# Reading a minibinder's interface with a DUF2783 protein

The starting design is a 75-residue minibinder that lays two helices against a largely helical surface of its target, a DUF2783 domain-containing protein from Alphaproteobacteria.

Target sequence: MMTRFQELKNTPMTFADLEKLYDLMAETLDEFDADQHSLFLSKLSMVLSHEIGDLETVVNAINVAKDGLVAKGSE

Starting design: SNKDIRNVRKLIQKIYNAAAKGVKKEKDGSDRDDLFKTIVKLIADKAKKELGISDKDLKKIVSDVEAEYEKALAN

Predicted complex (target, then binder):
């Protein structure tokens, strides 16, 4: 079954939307010093997750985002 | 198709140029580099799913653009 995310809200982002998304994120990061970027991104992640409203979809996104990261305590 | 590959390369190049400008402004550009790499993964995933571009061709596009990016930063 297709995810409810695609069926409930909007069509998938277009290539043009992804370009605009990058610009928006980059410009927003420029408003704040680097020491606030983790806080901003954490807040944004929570707000977006709440708007998605489907925990399973968010869990999948978390797993994708973990790709290439090193867990603490690993060699 | 070759047209789709060319269009995806142009899009990634546009984002790379914007990312390079932001990194040069900051002594620590790691957040911008992470943002750039993330949006490129999303674009590549969309291109594979919607345009049928192979993983091999996508890796080539990304590798070529990243190599130009790294060269530009070193100079």
């Amino acid at each position: 079954m297709m995810t409810r995310f695609q069926e409930l809200k909007n069509t998938p982002m277009t290539f043009a939307d992804l370009e605009k998304l990058y610009d928006l994120m980059a410009e927003t990061l420029d408003e704040f010093d680097a020491d606030q970027h983790s806080l901003f991104l954490s807040k944004l992640s929570m707000v977006l997750s709440h708007e998605i409203g489907d925990l399973e979809t968010v869990v999948n996104a978390i797993n994708v985002a973990k790709d290439g990261l090193v867990a603490k305590g690993s060699e | 198709s070759n047209k789709d590959i060319r269009n995806v390369r142009k899009l990634i190049q546009k984002i790379y140029n914007a990312a390079a400008k932001g990194v040069k402004k900051e002594k620590d550009g790691s957040d911008r580099d992470d943002l750039f790499k993330t949006i490129v993964k999303l674009i590549a995933d969309k291109a594979k799913k919607e345009l049928g571009i192979s993983d091999k061709d996508l890796k080539k596009i990304v590798s070529d653009v990243e190599a130009e990016y790294e060269k530009a930063l070193a100079n």

The binder's first helix rests Leu11, Ile15 and Ala19 along target Phe15, Glu19 and Tyr22. From the second helix, Leu35, Ile39 and Ile43 cover a hydrophobic strip running from target Ala26 back to Phe15, whose ring also meets binder Lys46, Ala47 and Leu51. Salt bridges border this patch, including binder Lys14 to target Glu19 and binder Arg32 to target Asp30.

All structures and outcomes here are computed rather than measured, so real binding may differ. Each variant makes one replacement in the reference, the best design so far, and is compared with it.

## I43F

Replacing Ile43 with phenylalanine ranks far lower. The isoleucine nestles against target Phe15 and Leu18, whereas the variant cannot be placed reliably on the target. A rigid ring is probably too bulky for this spot.

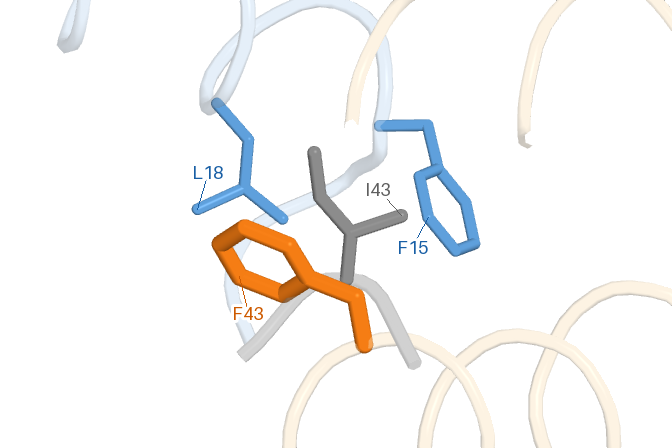
I43F beside target Phe15 and Leu18, with the old side chain gray, the new one orange and target residues blue. The close-ups each come from a single predicted structure, whose polar contacts are dashed; some don't hold up in repeat predictions, and the text doesn't count them.

## I43G

Glycine at the same position also ranks far lower. No side chain remains to meet target Phe15 and Leu18, and the binding mode becomes uncertain. Glycine likely leaves a hollow and loosens the helix.

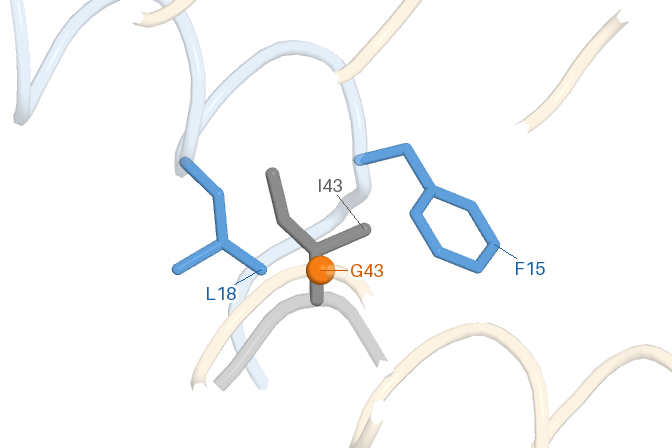
I43G laid onto the reference's pose, with target Phe15 and Leu18.

## I39F

With I39F, predicted affinity is lower. Ile39 touches target Leu18 and Tyr22; the ring keeps Tyr22 but trades Leu18 for Leu21. New contacts appear elsewhere, yet binder Ile15, Leu35 and Ile43 each lose a partner, suggesting that the extra bulk shifts the fit.

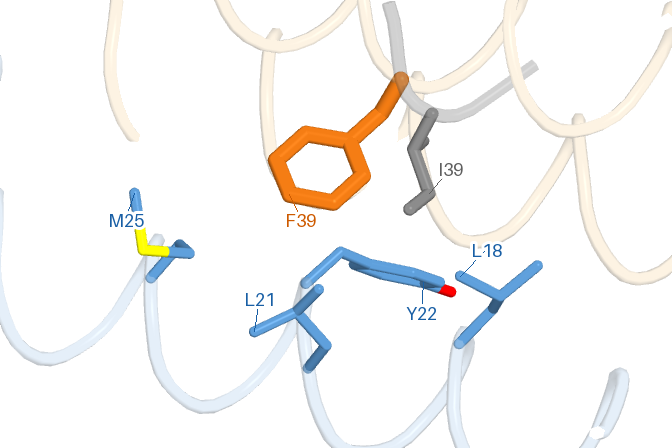
I39F with target Leu18, Leu21, Tyr22 and Met25.

## I39K

Lysine in place of Ile39 ranks far lower. The packing against target Leu18 and Tyr22 gives way to an unreliable model of the complex, plausibly because burying a charge among hydrophobic side chains is costly.

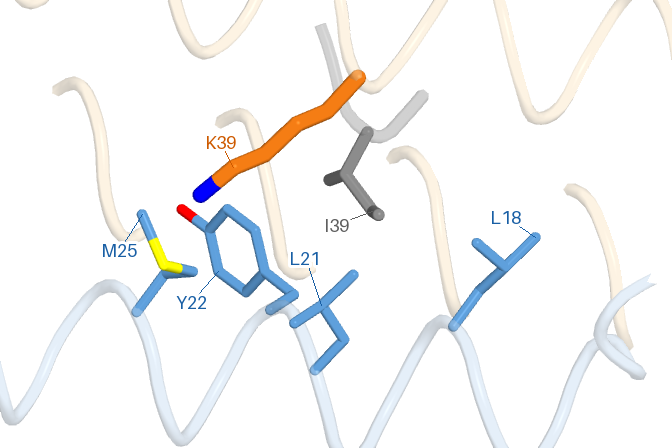
I39K with target Leu18, Leu21, Tyr22 and Met25.

## A18K

On the first helix, A18K ranks higher. Alanine only grazes target Tyr22 and Asp23, while lysine lies against Asp23 and forms salt bridges with both it and Glu19. Binder Lys14 also settles against Glu19. A long, positive side chain appears well matched to this acidic pair, and A18K joins the reference.

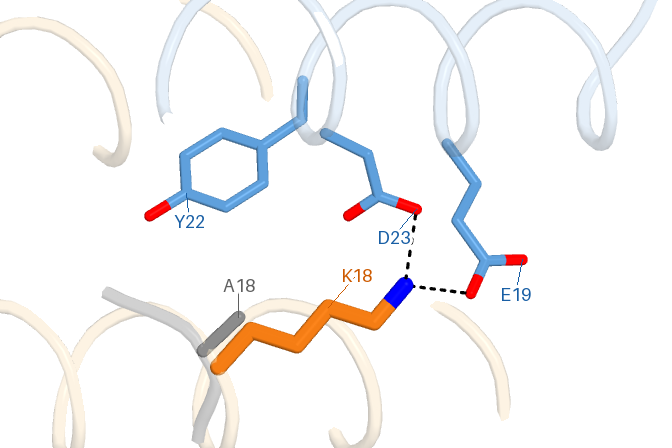
A18K with target Glu19, Tyr22 and Asp23.

## L42P

Predicted affinity is far lower with L42P. Leu42 only brushes target Leu18, so lost contact hardly explains why the variant has no dependable placement. More likely, proline, which cannot donate a backbone hydrogen bond, distorts the second helix.

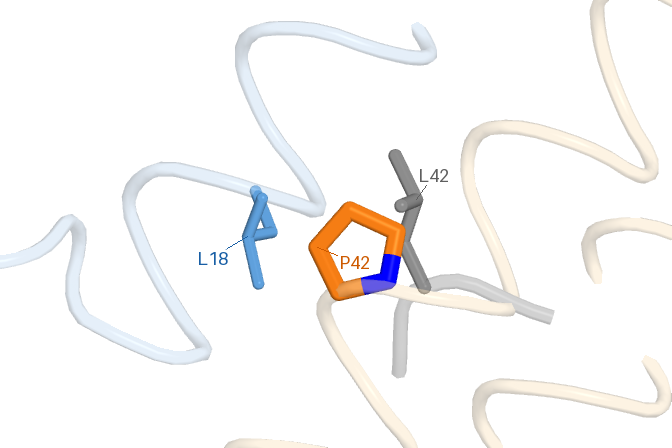
L42P with target Leu18.

## L35K

The L35K variant ranks lower. Leucine covers target Tyr22, Met25 and Ala26, but lysine lies against Leu29 and Leu41 instead. Binder Asp31 also loses target His37, and binder Ile39 loses Leu18. The charge seems poorly suited to leucine's hydrophobic seat.

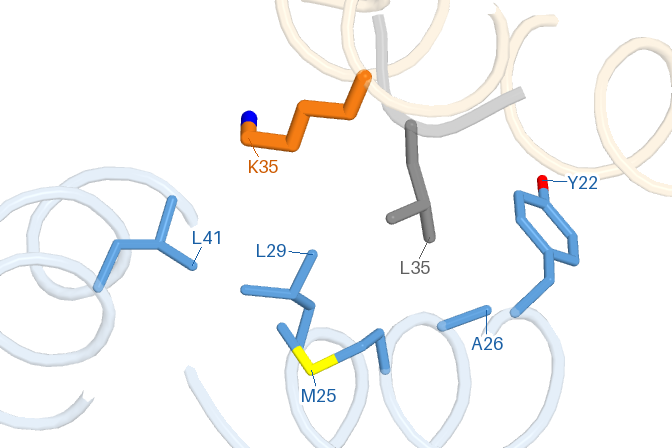
L35K with target Tyr22, Met25, Ala26, Leu29 and Leu41.

## I43E

Putting glutamate at position 43 ranks far lower. Where isoleucine meets target Phe15 and Leu18, the acid yields no convincing arrangement. Together with phenylalanine and glycine, this suggests that the site needs both moderate size and nonpolar character.

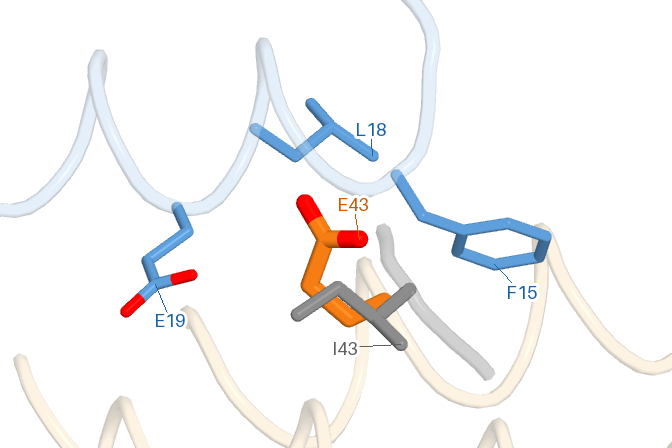
I43E laid onto the reference's pose, with target Phe15, Leu18 and Glu19.

## K46F

K46F gives a far lower predicted affinity. Lys46 runs along target Thr14 and Phe15 and hydrogen-bonds to the backbone of Met13, in a loop. Phenylalanine cannot make that bond, which may be why the binder's position becomes uncertain.

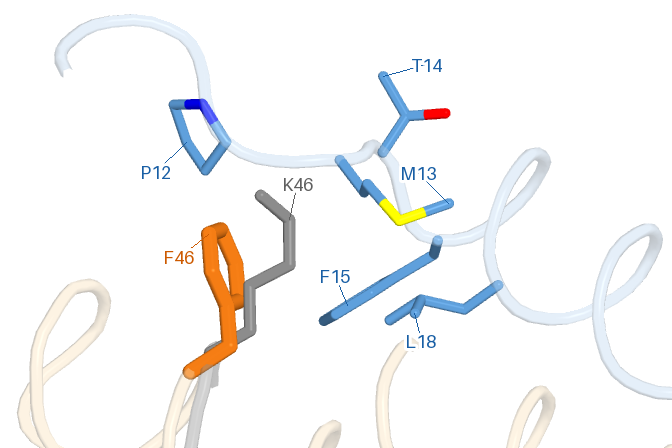
K46F with target Met13, Thr14 and Phe15.

## D31Y

D31Y, on the second helix, ranks about the same. Aspartate touches and hydrogen-bonds to target His37. Tyrosine leans on His37 and Leu41 and bonds to Ser38 instead, apparently an even trade. The reference keeps Asp31.

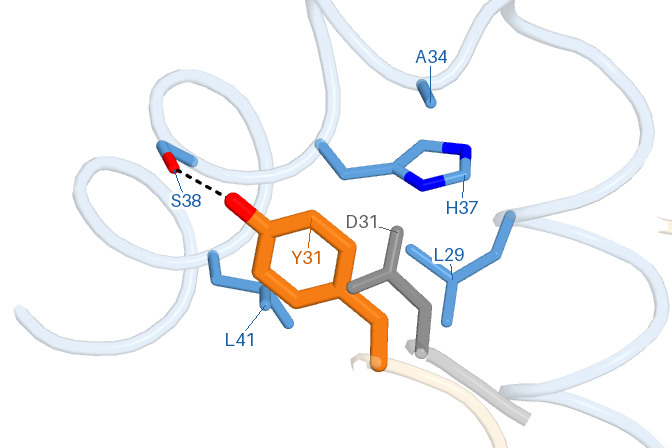
D31Y with target His37, Ser38 and Leu41.

## L35E

With glutamate replacing Leu35, the design ranks lower. Packing against target Tyr22, Met25 and Ala26 is exchanged for a glancing touch on Leu29, and binder Asp31 again loses target His37. Neither charge seems able to stand in for leucine's nonpolar surface.

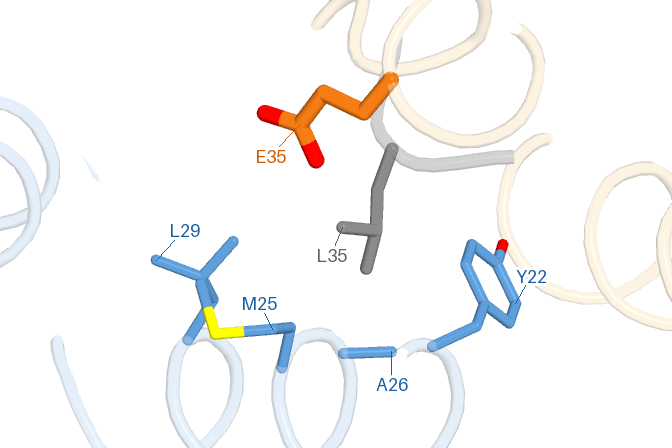
L35E with target Tyr22, Met25, Ala26 and Leu29.

## I15W

Predicted affinity is lower for I15W, on the first helix. Tryptophan keeps isoleucine's contacts with target Glu19 and Tyr22 and adds Leu18. However, binder Lys18 loses its salt bridge to Glu19 and its packing against Asp23, so the large ring may cost its neighbor more than it contributes.

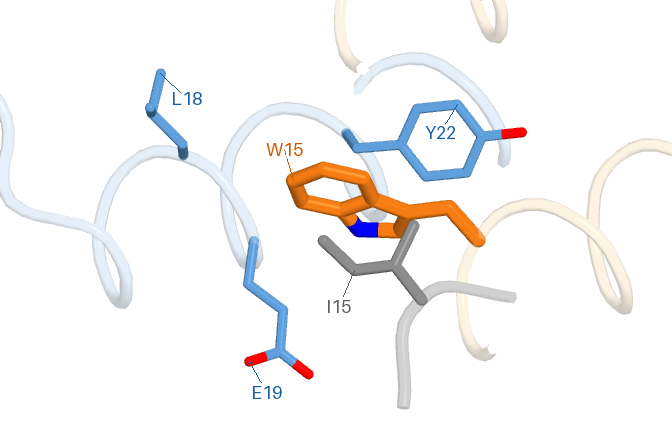
I15W with target Leu18, Glu19 and Tyr22.

## L35Y

Tyrosine at position 35 ranks lower. It gives up target Tyr22, Met25 and Ala26 and merely skims Leu29, while binder Asp31 loses its hydrogen bond to target His37. Since an uncharged replacement also falls short, leucine's shape probably matters alongside its hydrophobicity.

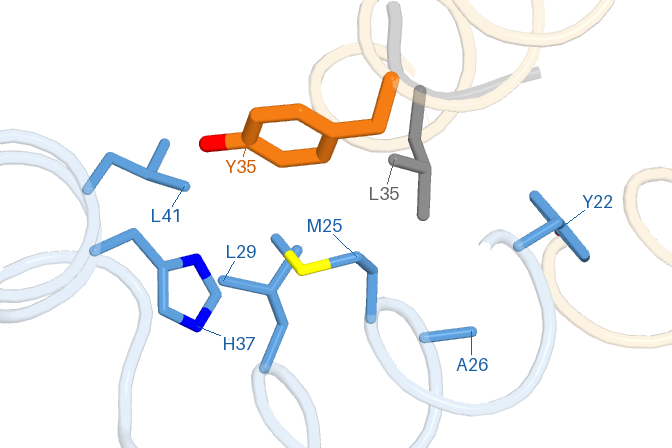
L35Y with target Tyr22, Met25, Ala26, Leu29 and His37.

## A47Y

The A47Y variant ranks lower. Both side chains touch target Phe15, but with tyrosine present, binder Leu51, one turn along the second helix, no longer does. Alanine likely leaves the room that Leu51 needs.

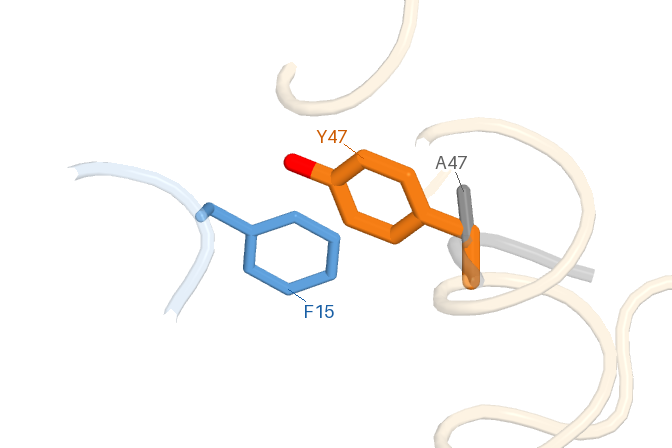
A47Y with target Phe15.

## F36A

Trimming Phe36 on the second helix to alanine ranks higher. Either residue makes only marginal contact with target Tyr22, and binder Ile39 loses its contact with target Leu18, so the contacts do not explain the gain. F36A is carried forward alongside A18K.

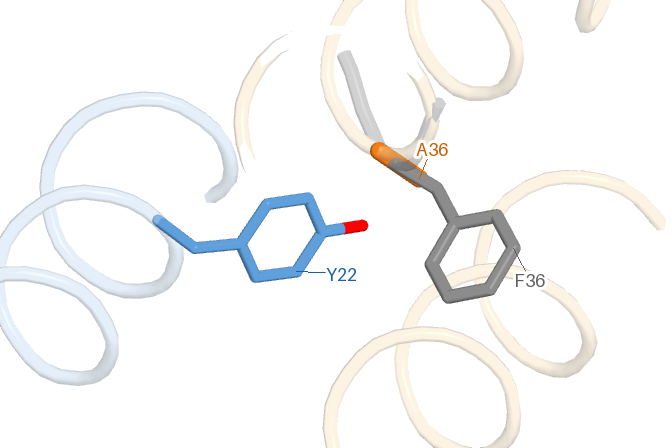
F36A with target Tyr22.

## G22R

Predicted affinity is higher with G22R. Glycine, on the first helix, has no lasting target contact, whereas arginine lies across target Ala26 and forms a salt bridge with Asp30. Binder Ala19 gains a backbone hydrogen bond to target Tyr22, and binder Arg32 presses against Asp30. Charge pairing probably helps, and replacing glycine may also steady the helix. G22R enters the reference.

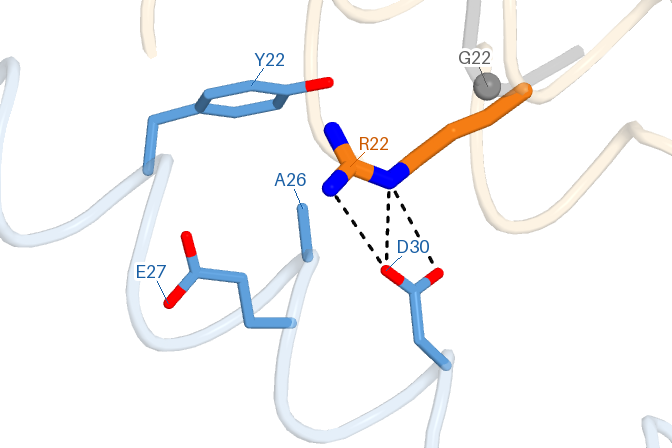
G22R with target Tyr22, Ala26 and Asp30.

## R32Y

R32Y leaves the ranking essentially unchanged. From the second helix, arginine touches target Leu29, bonds to the Ala26 backbone and pairs with Asp30. Tyrosine swaps that salt bridge for hydrogen bonds to Asp30 and sits against Ala26, Leu29 and His37, while its backbone bonds to Tyr22. The two networks appear comparable, and Arg32 stays.

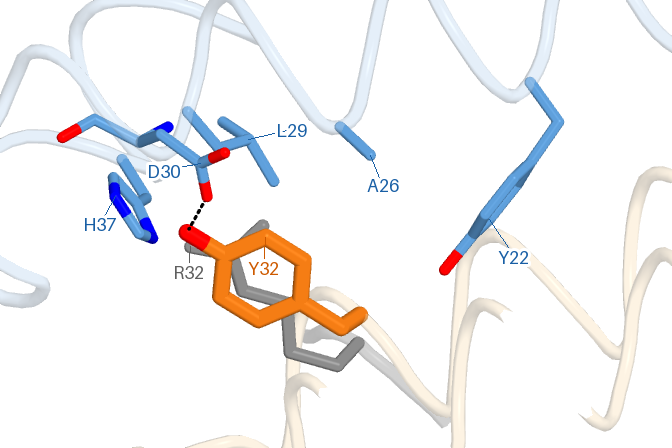
R32Y with target Tyr22, Ala26, Leu29, Asp30 and His37.

## K14R

Exchanging Lys14 for arginine ranks about the same. Both reach from the first helix to form a salt bridge with target Glu19, suggesting that either positive group serves. Lys14 is retained.

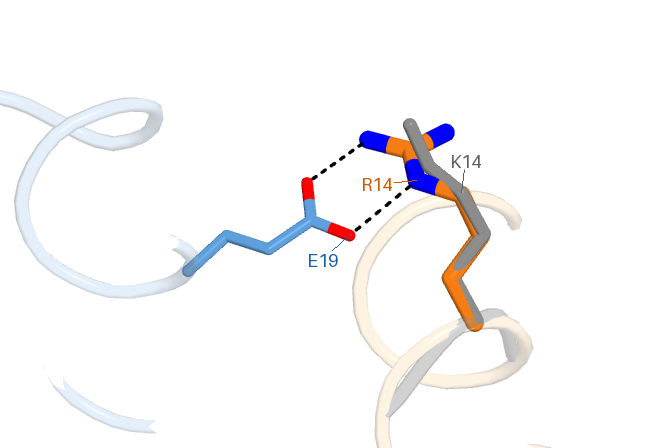
K14R with target Glu19.

## K46I

Isoleucine at position 46 ranks far lower. It preserves lysine's contact with target Phe15 but loses Thr14 and the hydrogen bond to the Met13 backbone. As with phenylalanine, hydrophobic contact seems a poor substitute for a long side chain with a polar tip.

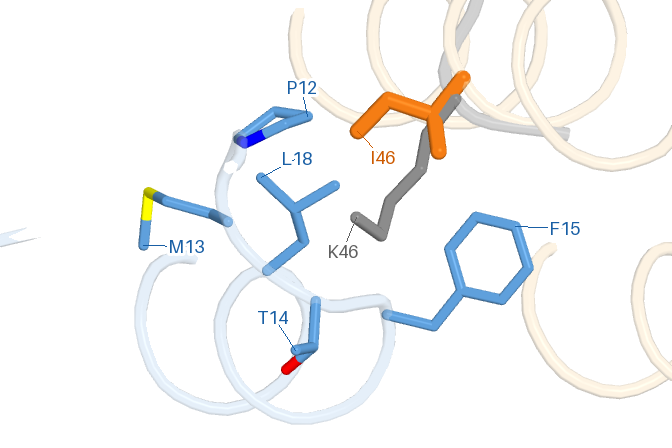
K46I with target Met13, Thr14 and Phe15.

## The resulting design

The best design combines A18K, F36A and G22R. It ranks far higher than the start, and its interface is predicted with confidence.

Final sequence: SNKDIRNVRKLIQKIYNKAAKRVKKEKDGSDRDDLAKTIVKLIADKAKKELGISDKDLKKIVSDVEAEYEKALAN

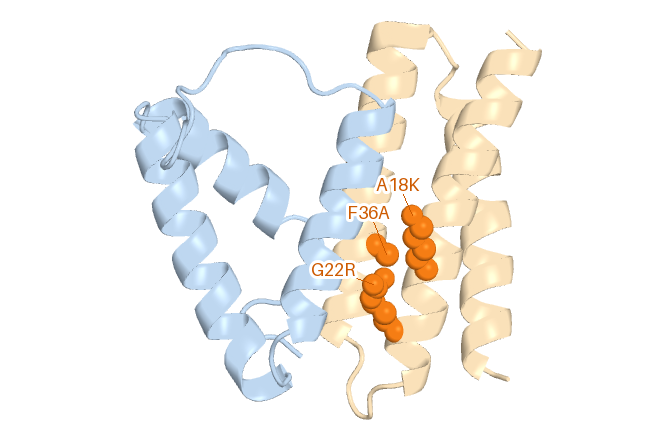
The whole final complex, with the target pale blue, the binder pale orange and side chains that differ from the start as orange spheres.

## What this target wants from a binder

The predictions favor medium-sized aliphatic side chains at binder positions 35, 39 and 43, fitted to the target's hydrophobic strip from Phe15 to Ala26. Aromatic and charged replacements rank lower at all three, and position 43 is especially sensitive. Around target Phe15, they favor a small Ala47 that leaves space for Leu51, and Lys46 reaching the backbone of target Met13.

Along the acidic border, positive side chains are favored: lysine or arginine at binder position 14 for target Glu19, Lys18 for Glu19 and Asp23, and Arg22 for Asp30. Binder positions 31 and 32 each tolerate tyrosine, while 36 does better as alanine than as phenylalanine.

The changes to avoid, by these predictions, are charge in the hydrophobic center, large rings at 15 or 47, a purely hydrophobic residue at 46, glycine at 43 and proline within the second helix.